# Tuning a minibinder against the Bacillaceae UPF0738 protein UB32_18250

The starting design is a 64-residue helical minibinder that lays its first two helices across the UPF0738 protein UB32_18250 from Bacillaceae. None of these binders has been made or tested, so every structure and outcome is computed.

Target sequence: MSKKIIVTEAKVEKEELLLLTDMETQIASLRATGQMLVDSDQLSFIYIVEKEDEYQYITIPEVVWSSIQQGLQYGSEIVLANPSGKLKLDKFRVELEYLIENITGNSNYGEEMVAKVEQLFAAPSA

Starting binder: QSKFERGKERLVASVKIMLKDGKFTDEDFDLLLQQVRYIAKNEKQYEELMKMLMKMIMEYLEKQ

The two are predicted to dock like this:
């Protein structure tokens, strides 16, 4: 069974970094777990959420990483959103920063994943 | 705390969620195997993580 909630866009509104999905998931039925994983085969980060007695994967593909990196500079809260509502993604910043640190320079994640992460996230601030 | 020990702890946290919240699928197992490959730097670490994962799954199955 597919358990993916695919993020299609990221943008900052009113000091929130919104991770937007076109899927009609009822956001209010989800609970943030604070746990993230990596799917290098799909060039994606995964944030685990729970829905009742099941879990689902907020899937954050490479195409939105540049928008996320920029938004992290200005948004103080990271939320999953669609027309039904918003969900605060607890620990998202801390977990993502940990994963970026682990991926940088680490061929265990695969050359393409490492290259994309280093290109889109690990730029030093100037 | 070493990067390996922190990676192991994070994997344990994720596995606990998956085993608690429903049926464990082949796709879920494949995703966890990816995490094991990211964390383990050598065969000893790989074996340690696989033994741990197997133990957690067996303990879950015994409680069903």
């Amino acid at each position: 069974m597919s358990k993916k909630i695919i993020v299609t866009e990221a943008k900052v509104e009113k000091e929130e970094l919104l991770l937007l999905t076109d899927m009609e998931t009822q956001i209010a039925s989800l609970r943030a777990t604070g746990q993230m994983l990596v799917d290098s085969d799909q060039l994606s980060f995964i944030y685990i959420v729970e829905k009742e007695d099941e879990y689902q994967y907020i899937t954050i593909p490479e195409v939105v990483w540049s928008s996320i990196q920029q938004g992290l500079q200005y948004g103080s809260e990271i939320v999953l959103a669609n027309p039904s509502g918003k969900l605060k993604l607890d620990k998202f910043r801390v977990e993502l920063e940990y994963l970026i640190e682990n991926i940088t320079g680490n061929s265990n994640y695969g050359e393409e994943m490492v290259a994309k992460v280093e290109q889109l996230f690990a730029a030093p601030s100037a | 705390q070493s990067k390996f020990e922190r990676g192991k702890e994070r994997l344990v946290a994720s596995v606990k969620i998956m085993l608690k919240d429903g049926k464990f699928t082949d796709e879920d197992f494949d995703l966890l195997l990816q995490q094991v490959r990211y964390i383990a730097k050598n065969e000893k670490q790989y074996e340690e993580l696989m033994k741990m994962l197997m133990k957690m799954i067996m303990e879950y199955l015994e409680k069903q």

On binder helix 1, Arg10 forms a salt bridge with target Glu95 and leans on Tyr98, while Ile17 covers target Thr33 and Gln35. On helix 2, Asp28 hydrogen-bonds to target Tyr55 and Tyr57, Leu31 sits against target Leu37, Ile46 and Tyr57, and Tyr38 reaches target Val38, Ser40 and Tyr109. Every substitution below is in the binder and is made on the running best.

## Round 1: p.Arg10Met + p.Leu31Thr + p.Tyr38Glu + p.Lys41Arg

Predicted affinity after these substitutions is greatly reduced, so the starting design stays. The variant cannot be placed reliably, leaving its contacts unknown. Methionine cannot replace Arg10's salt bridge, threonine offers less nonpolar surface than Leu31, and glutamate puts a charge where Tyr38 had a ring. Any of these could contribute.

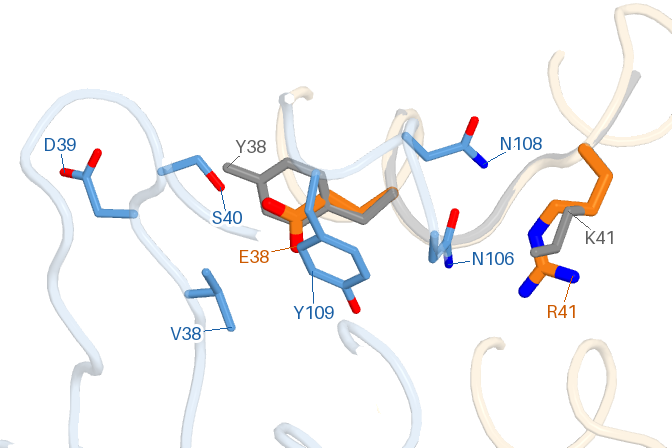
p.Tyr38Glu and p.Lys41Arg, laid onto the earlier pose, with old side chains gray, new ones orange, and target residues including Val38, Ser40, Asn108 and Tyr109 blue. Dashes in these pictures mark polar contacts in a single prediction; a bond that most other predictions lack is treated as absent in the text.

## Round 2: p.Lys3Glu + p.Lys20Gly + p.Gly22Leu + p.Asp28Met

If this set goes ahead, the running best is expected to remain by far the better binder, so it is dropped. Gly20 gives up the salt bridge to target Glu50. Met28 rests on target Tyr57 but loses aspartate's hydrogen bonds to both tyrosines and its salt bridge to target Lys3. Leu22's new contact with target Asp53 apparently cannot compensate.

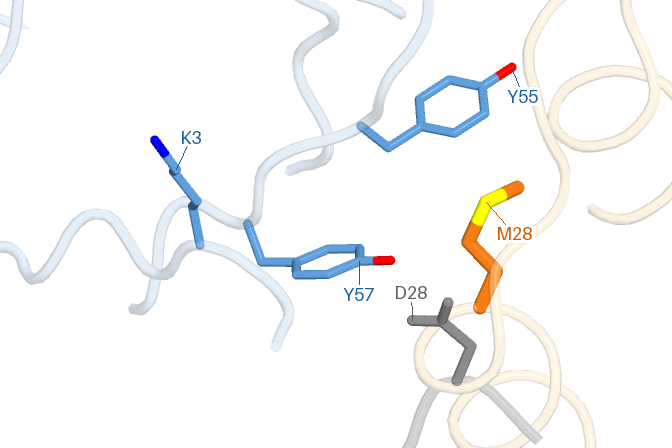
p.Asp28Met beside target Lys3, Tyr55 and Tyr57.

## Round 3: p.Tyr38His

The p.Tyr38His variant's modelled grip is tighter than before, and it becomes the running best. Histidine keeps the packing against target Val38 and Tyr109 and a hydrogen bond to Ser40. It loses the bond to Ser40's backbone, but its own backbone now bonds to target Asn108. Binder Gln34 also gains contacts along target Asp39 to Asp41, suggesting that the smaller ring lets this end of the helix settle in.

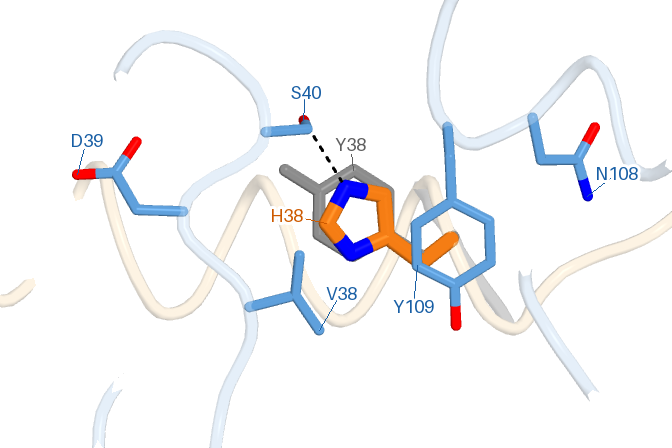
p.Tyr38His among target Val38, Ser40, Asn108 and Tyr109.

## Round 4: p.Arg37Gly

p.Arg37Gly is predicted to leave the binder holding on about as tightly, and it is not kept. Arg37 only grazes target Asp41 and Asn108, and glycine still brushes Asn108, so there seems to be little interaction to lose.

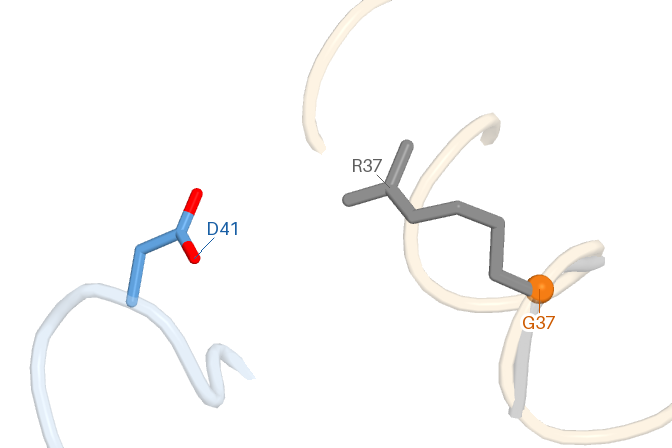
p.Arg37Gly near target Asp41.

## Round 5: p.Ala13Ser + p.Glu27Asp + p.Leu31Ala + p.Gln35His

This variant's computed affinity decreases sharply, and the running best stands. No trustworthy binding arrangement emerges. Beforehand, binder Leu31 and Gln35 both lie against target Leu37, and Gln35 hydrogen-bonds to the backbone of target Val38. Trimming the leucine and replacing the amide with a ring plausibly undermines this central patch, though neither change is tested alone.

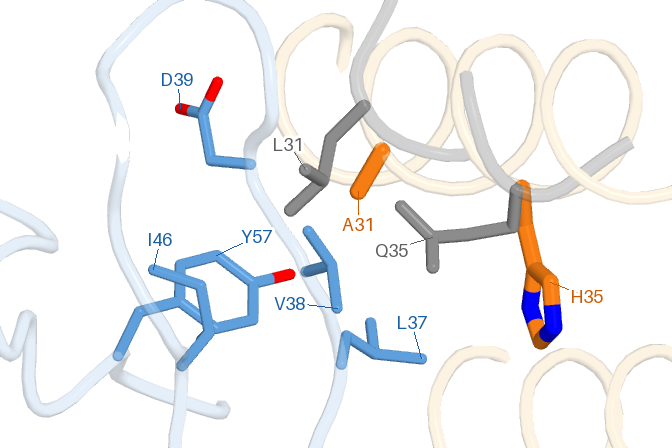
p.Leu31Ala and p.Gln35His with target Leu37, Val38, Ile46 and Tyr57.

## Round 6: p.Asp21Gly

p.Asp21Gly renders the binder more potent in predicted binding, and it is carried forward. Asp21 lies against target Tyr55, whereas glycine only skims Asp53, Glu54 and Tyr55, so added contact does not explain the gain. Removing a negative charge near two acidic target residues may help, as may glycine's backbone freedom at the end of helix 1.

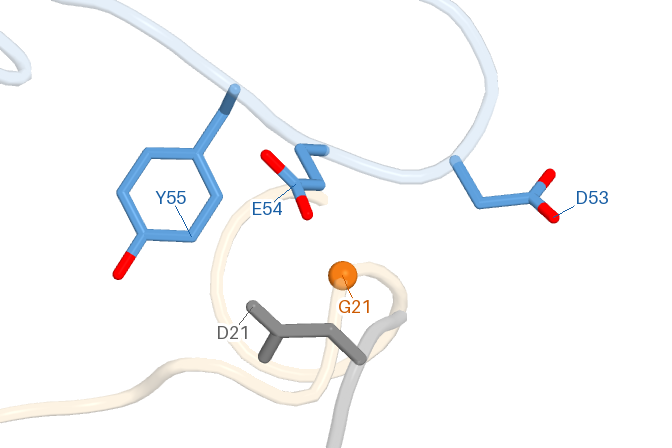
p.Asp21Gly next to target Asp53, Glu54 and Tyr55.

## Round 7: p.Tyr46Arg

Expected affinity after p.Tyr46Arg is essentially unchanged, so Tyr46 stays. This position is on helix 3, where neither side chain keeps in touch with the target. A salt bridge appears between binder Arg37 and target Asp41, without evident benefit.

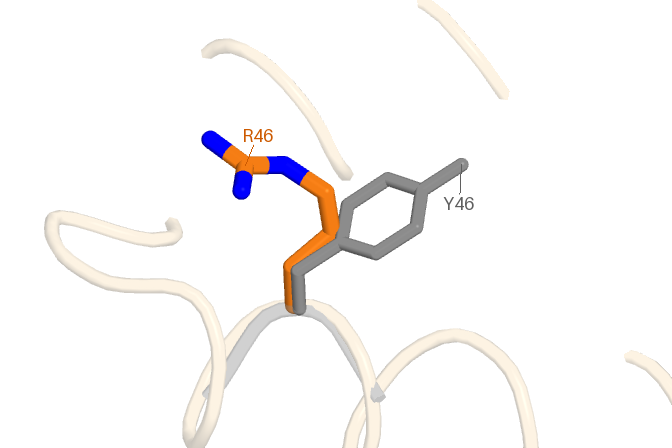
p.Tyr46Arg, with no target residue close enough to draw.

## Round 8: p.Asp28Asn

If p.Asp28Asn goes ahead, the running best is predicted to be the better binder, so aspartate is retained. Asparagine still hydrogen-bonds to target Tyr55 and Tyr57 and adds a bond to Ser2, but the salt bridge to target Lys3 disappears. Binder Lys23 also loses its contacts with target Lys3 and Glu54. Because aspartate and asparagine are so similar in shape, the charge is the likely difference.

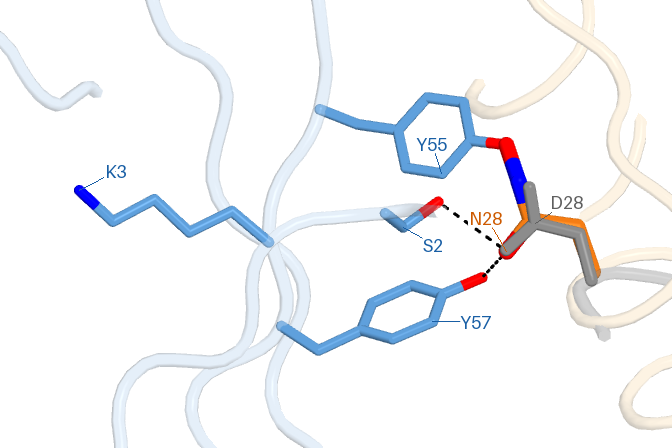
p.Asp28Asn with target Ser2, Lys3, Tyr55 and Tyr57.

## Round 9: p.Gln34Met

The p.Gln34Met variant's computed grip is hardly tighter or looser than before, and it is not adopted. Glutamine hydrogen-bonds along target Asp39, Ser40 and Asp41, while methionine simply lies against the same stretch. Its flexible nonpolar chain seems to recover in packing roughly what it surrenders in hydrogen bonds.

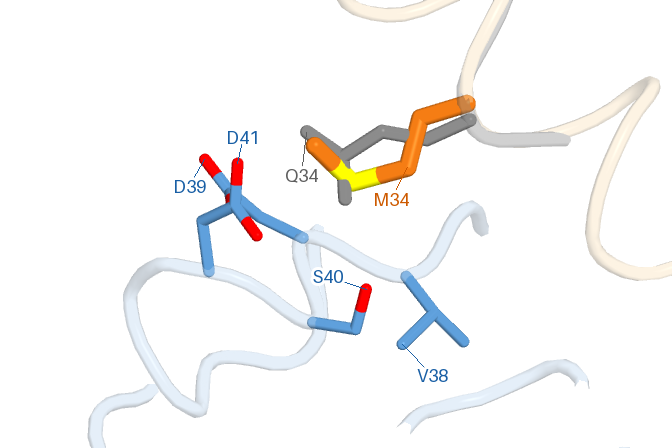
p.Gln34Met alongside target Val38, Asp39, Ser40 and Asp41.

## Round 10: p.Arg6Met + p.Ile17Val + p.Ala40Gln + p.Lys41Arg

These substitutions are expected to leave binding about as tight, and the running best is unchanged. Met6 rests on target Tyr98 as arginine did, and Gln40 keeps the backbone bond to target Asn108. Val17 holds target Thr33 and Glu50 but loses Gln35, while Arg41 stays peripheral. Most contacts survive, although small gains and losses could be cancelling.

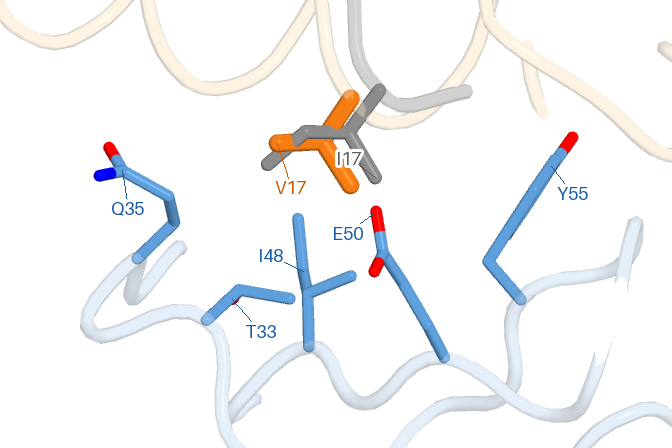
p.Ile17Val near target Thr33, Gln35 and Glu50.

## Round 11: p.Gly22Ser

The p.Gly22Ser variant's predicted affinity is roughly maintained, and glycine stays. This loop position goes from no lasting contact to hydrogen bonding with target Glu54 through both backbone and side chain. Neighboring binder Lys23 stops resting on Glu54, which may offset the gain.

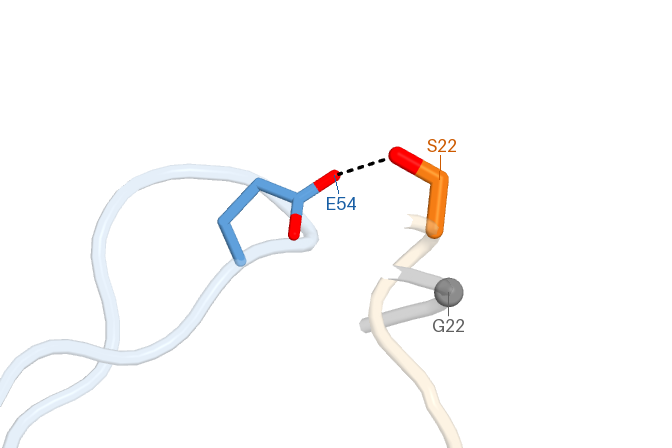
p.Gly22Ser beside target Glu54.

## Round 12: p.Arg6Glu + p.Met18Ile + p.Lys23Ser + p.Gln34Met

Together, these render the binder more potent in modelled binding, giving a new running best. Ile18 contacts target Tyr57 as well as Tyr55. Ser23 makes a backbone hydrogen bond to target Tyr55, replacing lysine's contacts with Lys3 and Glu54. Glu6 stays against target Tyr98, and binder Lys3 gains a salt bridge to target Glu101.

Met34 again trades hydrogen bonds for packing. It was neutral alone in round 9, so the gain probably comes from the other substitutions or from the combination.

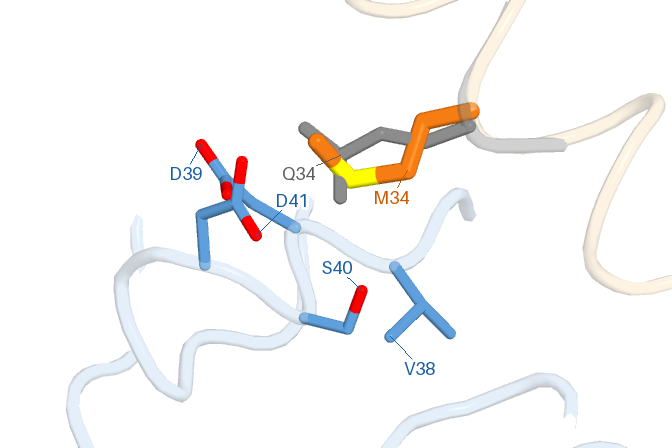
p.Gln34Met against target Val38, Asp39, Ser40 and Asp41.

## Round 13: p.Gly22Ser

Computed affinity after p.Gly22Ser, now next to Ser23, is again about unchanged, and it is left out. Serine adds a backbone bond to target Glu54, and binder Gly21 bonds to the backbone of target Asp53. Such loop hydrogen bonds may do little more than replace bonds to water.

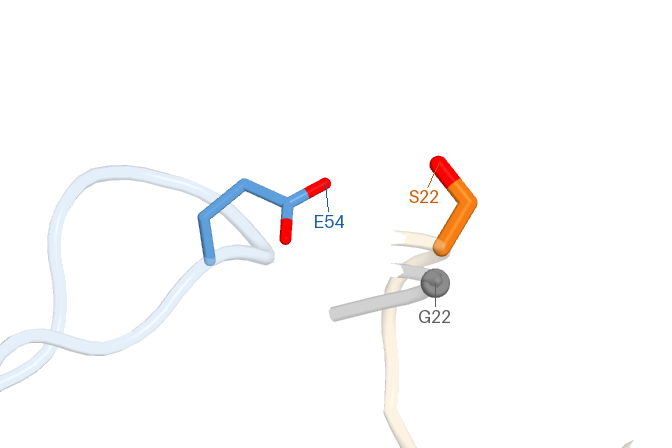
p.Gly22Ser with target Glu54.

## Round 14: p.Ile18Pro

Should p.Ile18Pro go ahead, the running best is predicted to be much the better binder, so Ile18 remains. Proline loses the packing on target Tyr57 and scarcely reaches Tyr55. Further along helix 1, binder Glu6 and Gly7 lose their hold on target Tyr98. Proline lacks the backbone NH that a helix uses, so distortion could explain these distant losses.

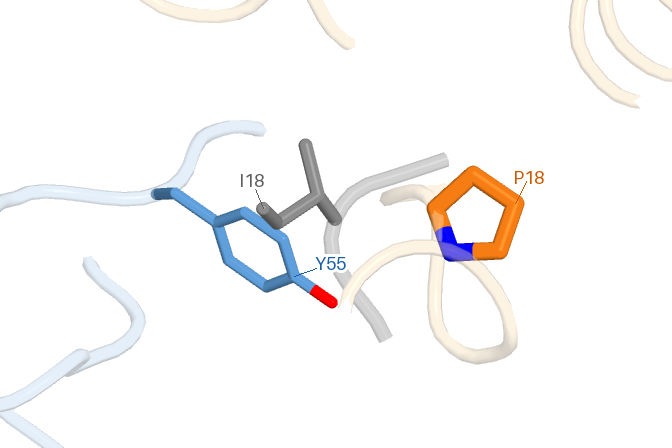
p.Ile18Pro near target Tyr55, with the old binder laid onto the new pose.

## Round 15: p.Glu6Asp + p.Arg10Ile + p.Ile17Met + p.Thr25Ile

This variant's modelled grip is far looser than before, and it is discarded. The binder shifts on the target. Asp6 loses target Tyr98, and Ile10 gives up both Tyr98 and the Glu95 salt bridge. Met17 moves from target Thr33, Gln35 and Glu50 to Asp53 and Tyr55, while Ile25 meets target Lys3. Round 1 also removed Arg10, which suggests it is an anchor, though neither round isolates it.

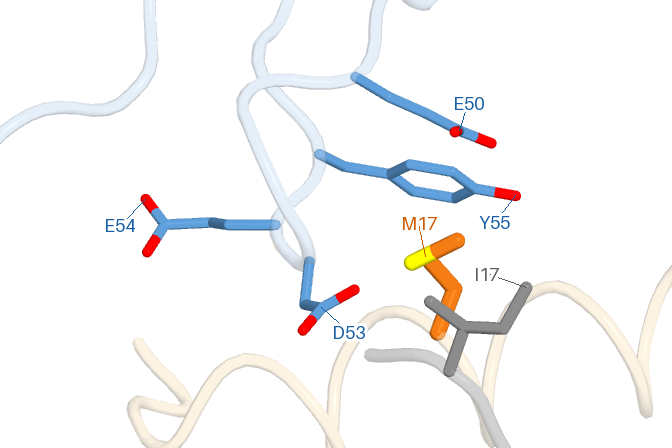
p.Ile17Met with target Glu50, Asp53, Glu54 and Tyr55, the old binder laid onto the new pose.

## Round 16: p.Ser14Ala

By prediction, p.Ser14Ala leaves the binder attached about as tightly, so serine stays. From helix 1, Ser14 lightly brushes target Gln35, Met36, Leu37 and Ile48, whereas alanine settles against Leu37. Either small side chain appears to fit.

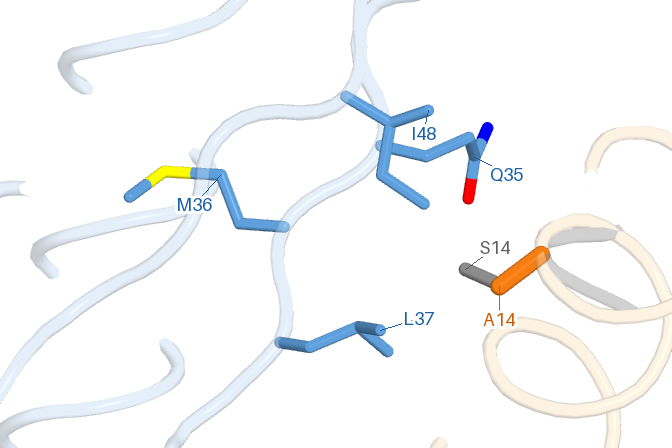
p.Ser14Ala facing target Gln35, Met36, Leu37 and Ile48.

## Round 17: p.Ala40Leu

The p.Ala40Leu variant's expected affinity decreases, and alanine is kept. Both residues make the same backbone hydrogen bond from this loop to target Asn108, so the contacts do not explain the drop. Size alone is a doubtful explanation, since glutamine was tolerated within round 10's set.

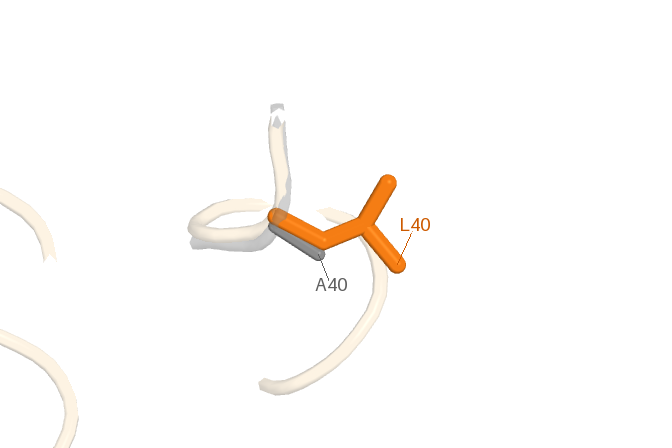
p.Ala40Leu, with no target residue near enough to be shown.

## The overall best design

The best design comes from round 12 and is predicted to bind far better than the start. It carries p.Arg6Glu + p.Met18Ile + p.Asp21Gly + p.Lys23Ser + p.Gln34Met + p.Tyr38His.

Final binder: QSKFEEGKERLVASVKIILKGGSFTDEDFDLLLMQVRHIAKNEKQYEELMKMLMKMIMEYLEKQ

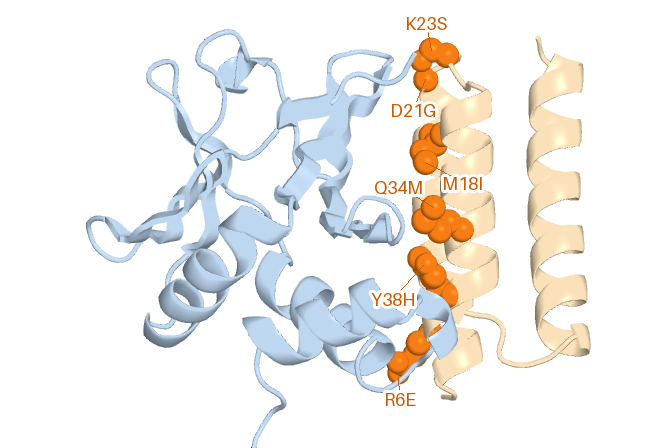
The whole final complex, with the target pale blue, the binder pale orange, and side chains that differ from the start as orange spheres.

## What this target wants from a binder

On helix 2, the predictions favor a negative charge at position 28, where aspartate meets target Tyr55 and Tyr57, and histidine over tyrosine at 38, against target Val38, Ser40 and Tyr109. Single substitutions support both. Grouped changes suggest also keeping a substantial nonpolar side chain at 31 over target Leu37, and glutamine at 35 to bond with the target backbone. Position 34 accepts glutamine or methionine.

On helix 1, the predictions favor glycine over aspartate at 21, beside target Asp53 and Glu54. Less directly, they support arginine at 10 for target Glu95 and Tyr98, and branched nonpolar residues at 17 and 18 against the target's strands. Serine and alanine both suit position 14.

The predictions disfavor proline at 18, leucine at 40, a neutral residue at 28, and stripping several central contacts at once. Extra hydrogen bonds from loop position 22 bring no clear predicted gain, so a new contact is not by itself a reason to keep a substitution.